# Reading the interface between a minibinder and a YraN family protein

A lone phenylalanine marked the binding site on the target, a YraN family protein from Coriobacteriia. It sat on a strand that formed the site together with an alanine-rich helix and nearby loops. Every structure and binding outcome described here came from computational prediction, not measurement.

Target sequence: MEELHAKATSVAAKFLERRGYEVLGTEIDTDAGIVDILAIDDNEDIVLVDVTVSALPSEGQHASSLSRDQRERQAAYVLAGGLTEGRADCTVRFDEIALVIVKDNRGFLRHHINCLGTTD

Starting binder, 63 residues: DPTKTVVVYVRYKGKDRVIRVKLPKDVRLLGVYQFGKYVVLRVIPRGKKRFRAIKIDIEDALQ

Co-folded model of the target and the binder:
Amino acid sequence: MEELHAKATSVAAKFLERRGYEVLGTEIDTDAGIVDILAIDDNEDIVLVDVTVSALPSEGQHASSLSRDQRERQAAYVLAGGLTEGRADCTVRFDEIALVIVKDNRGFLRHHINCLGTTD
Amino acid sequence: DPTKTVVVYVRYKGKDRVIRVKLPKDVRLLGVYQFGKYVVLRVIPRGKKRFRAIKIDIEDALQ
Repeated sequence: MEELHAKATSVAAKFLERRGYEVLGTEIDTDAGIVDILAIDDNEDIVLVDVTVSALPSEGQHASSLSRDQRERQAAYVLAGGLTEGRADCTVRFDEIALVIVKDNRGFLRHHINCLGTTD
Repeated sequence: DPTKTVVVYVRYKGKDRVIRVKLPKDVRLLGVYQFGKYVVLRVIPRGKKRFRAIKIDIEDALQ
């Protein structure tokens, strides 16, 4: 599962790069857990991406186990660090990328932009 | 509002310190975090779904 998740994270990072994101790091340790991907989108927004991976048919799709509070602390932690050097005031959002692996090494990727918005 | 100032209590270099941070206009404070020499403020602009993170160097704020 850890090896599968690491591979899924690498695939998700490459997907983001192809979409014009700048990936600043992956699997970043924080005092509130691991940030799977830290990236900058084409609008200079800081994006924290949680990656989930599921393998069919024997497994249901896995959901993120991170709470809103954990993600919010992760964002503050990475902002205080060196990976975002030179950015003292930036817009931040949280995305999810879900990968589902099916038979024959096929799969699909769903990118949920701004999955923790403030509308609720 | 140029008078909208947040008072942040921090532990810095072994002492309790107070810094004053002027917030941008029309934001609501969502959280305050300290990591070493930095304070990060999370704010949400009125009517927006994405927050802003503002990083403050404590030494600069004490000057």

In the starting model, binder strands 3 and 4 lay against the target helix spanning E72 to A80. Binder strand 5 and the loop before it paired with the target backbone from A88 to V92. Each variant was made from the best design up to that point, called the baseline, and compared with it.

## 1. F51→Q

Binder F51, in the loop before strand 5, rested against target V92 and F94 and shared a backbone hydrogen bond with V92. F51→Q was predicted to give a worse binder. The variant could not be placed reliably on the target. A polar amide was probably a poor substitute for a ring on this hydrophobic patch.

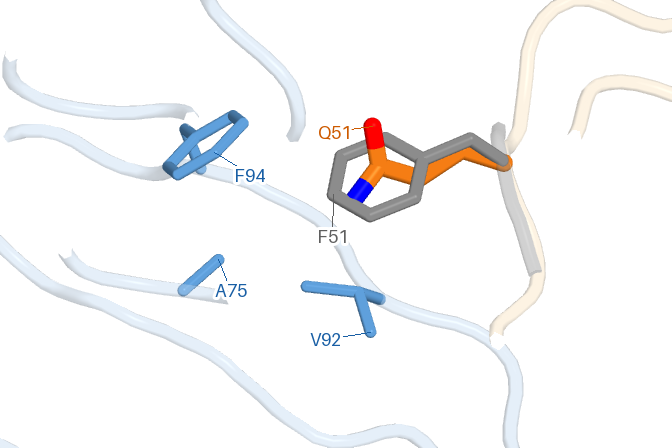
F51→Q laid onto the earlier design's pose, with the old side chain gray, the new one orange and target A75, V92 and F94 blue. Dashes in these pictures mark polar contacts in a single prediction; the text goes by what most predictions agree on, which may be fewer bonds.

## 2. K55→L

Binder K55, on strand 5, touched target A80 and A88, hydrogen-bonded to the backbone of L79 and paired its own backbone with A88. The short version for K55→L was weaker predicted binding. No dependable binding arrangement emerged. Leucine has no amino group to offer a backbone carbonyl, which may explain the loss.

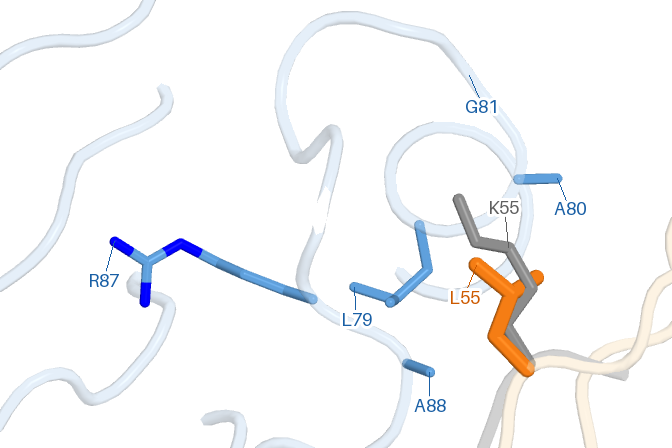
K55→L laid onto the earlier design's pose, with target L79, A80 and A88.

## 3. Y33→W

Binder Y33, on strand 3, lay against R73 and A76 of the target helix. With Y33→W present, the binder's hold was expected to loosen. Its position on the target became uncertain. The larger indole may have fitted poorly where the tyrosine ring had rested.

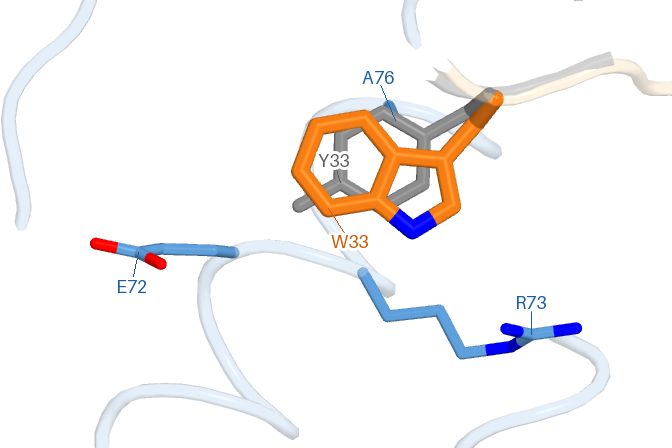
Y33→W beside target E72, R73 and A76.

## 4. F51→P

This edit put proline in place of the binder ring that covered target V92 and F94. With F51→P, the modelled hold loosened. The prediction settled on no trustworthy complex. As with glutamine, losing the broad hydrophobic side chain was a plausible cause, and proline may also have constrained the loop.

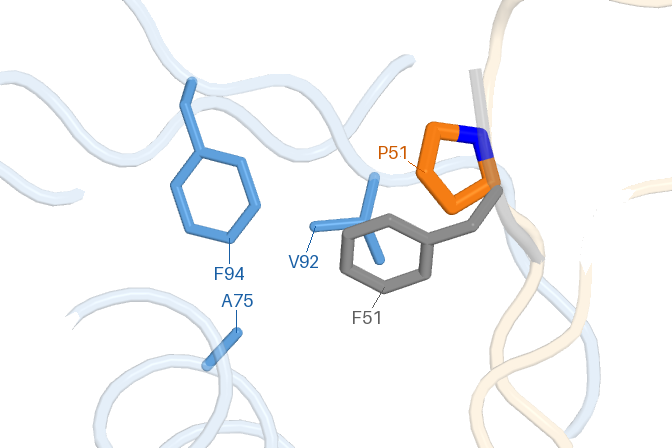
F51→P beside target A75, V92 and F94.

## 5. K55→F

Here an aromatic ring replaced the binder lysine that met target L79, A80 and A88. Relative to the baseline, K55→F made a poorer predicted binder. Its contacts could not be assigned with confidence. Phenylalanine, like leucine, lacks a polar tip, suggesting that hydrophobic contact alone was insufficient here.

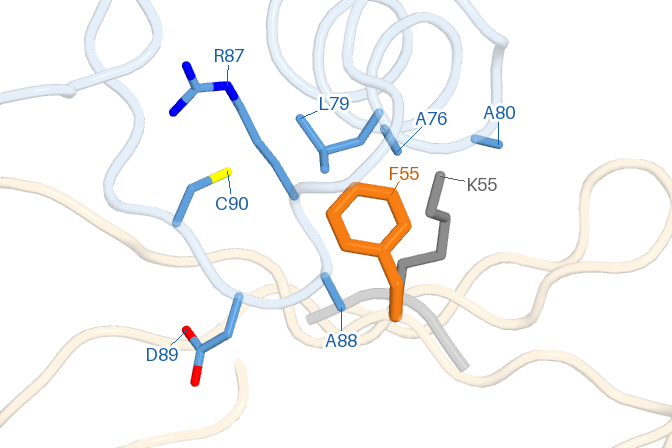
K55→F laid onto the earlier design's pose, with target L79, A80, A88 and their neighbours.

## 6. Y33→I

A branched aliphatic side chain replaced the binder tyrosine lying on target R73 and A76. Y33→I was computed to be a worse binder, and its docking was unresolved. Since both a larger and a smaller replacement fared badly, tyrosine's particular shape probably suited this part of the helix.

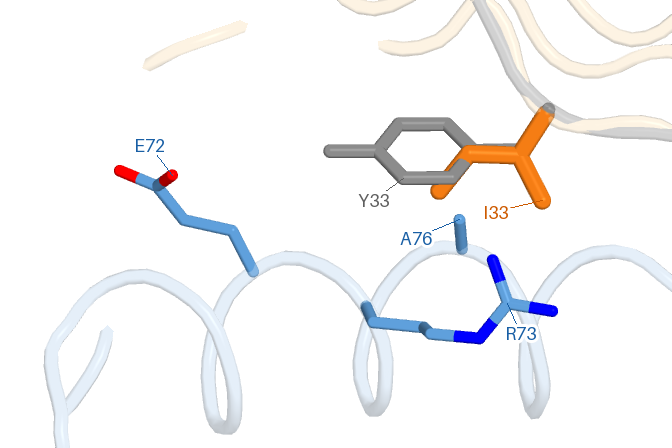
Y33→I laid onto the earlier design's pose, with target E72, R73 and A76.

## 7. A53→L

Binder A53, on strand 5, touched target L79 and paired with the backbone of C90. In short, A53→L gave far better predicted binding, and this variant became the baseline.

Leucine kept those contacts and also reached target A75 and V92. It probably filled a hydrophobic space between the target's helix and strand that alanine's methyl group had left open. Nearby, binder F51 gained contact with target E72, and binder K55 added a hydrogen bond to the backbone of target A80.

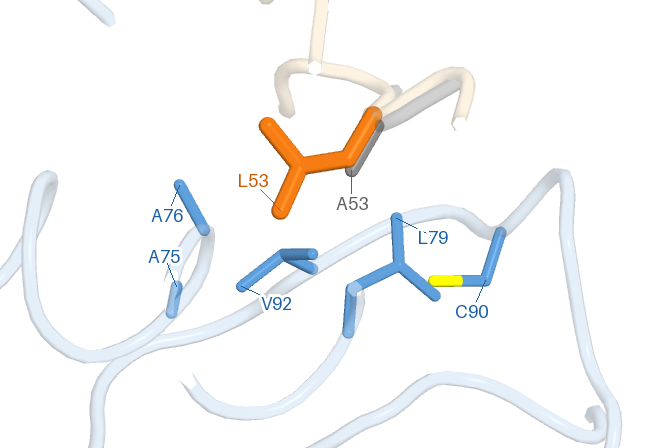
A53→L among target A75, A76, L79, C90 and V92.

## 8. F51→P

Proline was tried again on the new baseline, where binder F51 touched target E72, V92 and F94. Once F51→P was present, the hold was predicted to loosen.

The backbone hydrogen bond to target V92 survived, but the ring's packing vanished, which probably explained the decline. Binder V40 lost its contact with target A80, and binder K55 its hydrogen bond to that residue. A new hydrogen bond from binder R52 to target T91 did not compensate.

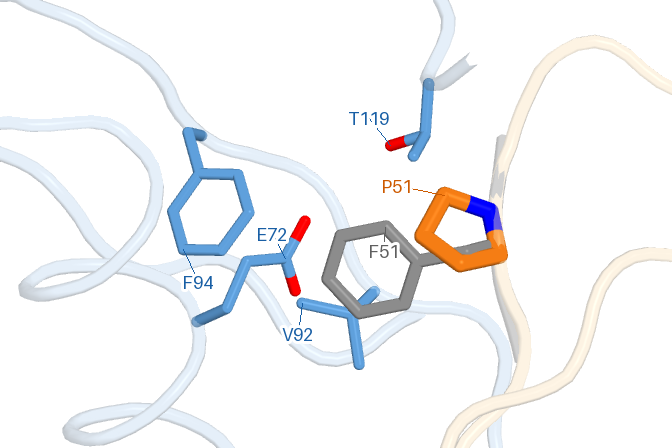
F51→P beside target E72, V92, F94 and T119.

## 9. R42→L

Binder R42, on strand 4, lay against target E72 and formed a salt bridge with it. With R42→L, the computed hold weakened.

Leucine still touched E72 but could not pair with its charge, the likely cost. Binder F51 also lost its packing against target E72 and V92, and binder K55 its hydrogen bond to target A80. Gains elsewhere, including a salt bridge from binder R50 to target D41, were not enough.

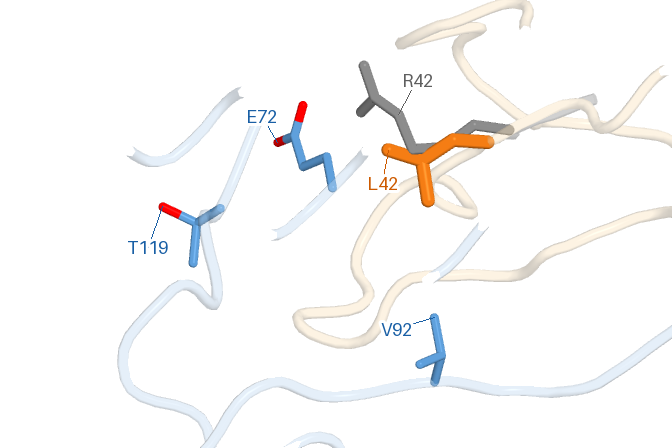
R42→L beside target E72, V92 and T119.

## 10. R50→N

Binder R50, in the loop, formed a salt bridge with target D45 and leaned on T91 and R93, bringing positive charges close together. Compared with the baseline, R50→N made a better predicted binder, and the edit was carried forward alongside A53→L.

Asparagine gave up those contacts and hydrogen-bonded to target N114. Relief of the repulsion from target R93, together with this new bond, probably outweighed the lost salt bridge.

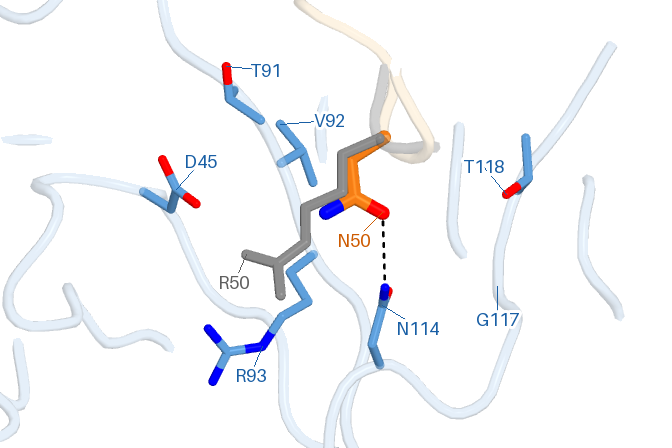
R50→N with target D45, T91, R93, N114 and their neighbours.

## 11. D26→T

Binder D26 sat in a loop with no lasting contact with the target. D26→T was predicted to be a roughly neutral change and was not kept. Threonine also stayed clear of the target, so removing the charge probably mattered little to the interface.

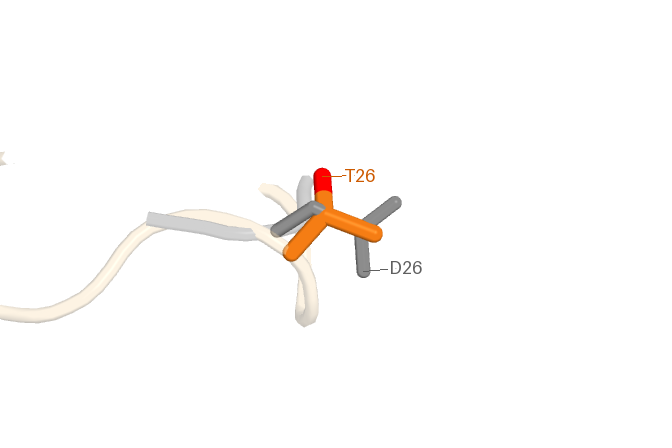
D26→T, with no target residue close enough to be drawn.

## 12. R42→L

Leucine again replaced the binder arginine paired with target E72, now on the R50→N/A53→L baseline. The short version for R42→L was far worse predicted binding.

Once more, contact with E72 persisted without the salt bridge. Binder F51 lost touch with E72, and binder K55 lost its hydrogen bond to target A80. New contacts, including hydrogen bonds from binder K49 to target N114 and binder N50 to target D45, apparently could not replace the charge pair. The contacts did not explain why the penalty was larger this time.

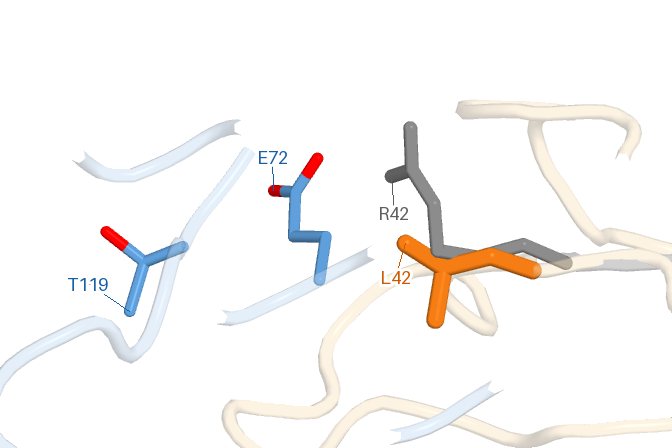
R42→L beside target E72 and T119.

## 13. G31→K

Binder G31, on strand 3, made no consistent contact with the target. With G31→K in place, the hold was expected to stay about the same, and the baseline stood. Lysine found no regular partner either, suggesting that its added length and charge lay outside the interface.

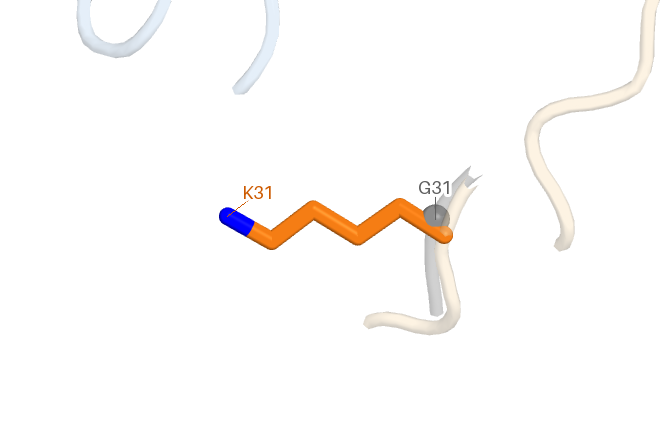
G31→K, with no target residue near enough to be shown.

## 14. K55→W

Binder K55 now lay against target L79, A80 and A88, with hydrogen bonds to the backbone of each. With K55→W, the modelled hold loosened sharply, and no reliable complex was found. A rigid, bulky indole probably could not reproduce the way lysine's flexible chain delivered an amino group to the end of the helix, consistent with the leucine and phenylalanine variants.

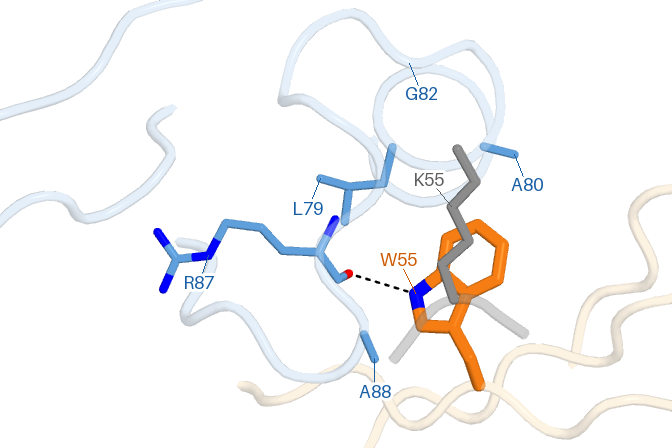
K55→W among target L79, A80, G82, R87 and A88.

## 15. L53→E

Binder L53 nestled among target A75, L79 and V92, its backbone paired with C90. Relative to the baseline, L53→E made a far poorer predicted binder. Its placement was too uncertain to read contacts from. Burying a carboxylate among nonpolar side chains would strip away its water without supplying a partner, a likely reason for the drop.

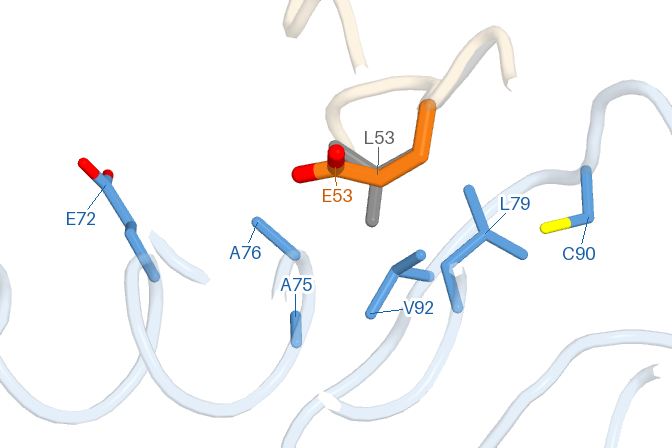
L53→E with target A75, L79, C90, V92 and their neighbours.

## 16. R42→I

Isoleucine replaced the binder arginine that formed the salt bridge with target E72. R42→I was predicted to give a far worse binder.

Like leucine, it touched E72 without balancing the charge, again pointing to the missing salt bridge. Binder Y33 gained packing and a hydrogen bond with E72, and binder V40 touched target L79. However, binder F51 lost its packing against target V92, and binder K55 its hydrogen bond to target A80.

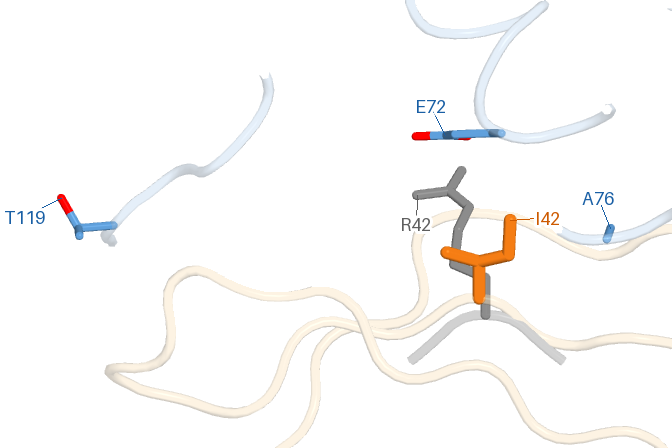
R42→I beside target E72, A76 and T119.

## The final design

The best design overall carried R50→N/A53→L. It was predicted to bind far better than the starting binder, and its interface was modelled with confidence.

Final sequence: DPTKTVVVYVRYKGKDRVIRVKLPKDVRLLGVYQFGKYVVLRVIPRGKKNFRLIKIDIEDALQ

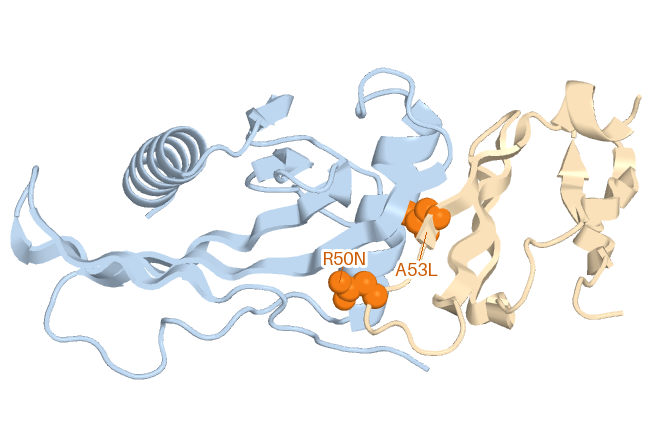
The whole final complex, with the target pale blue, the binder pale orange and the side chains changed by R50→N/A53→L as orange spheres.

## What this target wanted from a binder

The predictions favored a binder that paired its backbone with target A88, C90 and V92 while covering the adjacent hydrophobic surface. Leucine at binder position 53 brought the largest gain, spanning target A75, L79 and V92. Phenylalanine at binder position 51 extended that cover to target F94, and tyrosine at 33 suited the target helix. Binder F35, Y38 and V40 also rested on the helix, while binder R28 and R52 paired with target D120 and D89, respectively, though none of these was tested by an edit.

Around that core, the predictions favored specific polar side chains on the binder: arginine at 42 against target E72, lysine at 55 for the backbone of target L79 and A80, and neutral asparagine at 50 in place of a positive charge beside target R93. They disfavored hydrophobic replacements at binder positions 42 and 55, a negative charge at 53, loss of the ring at 51, and tryptophan or isoleucine at 33. The edits at binder positions 26 and 31, which lacked steady target contacts, made little predicted difference.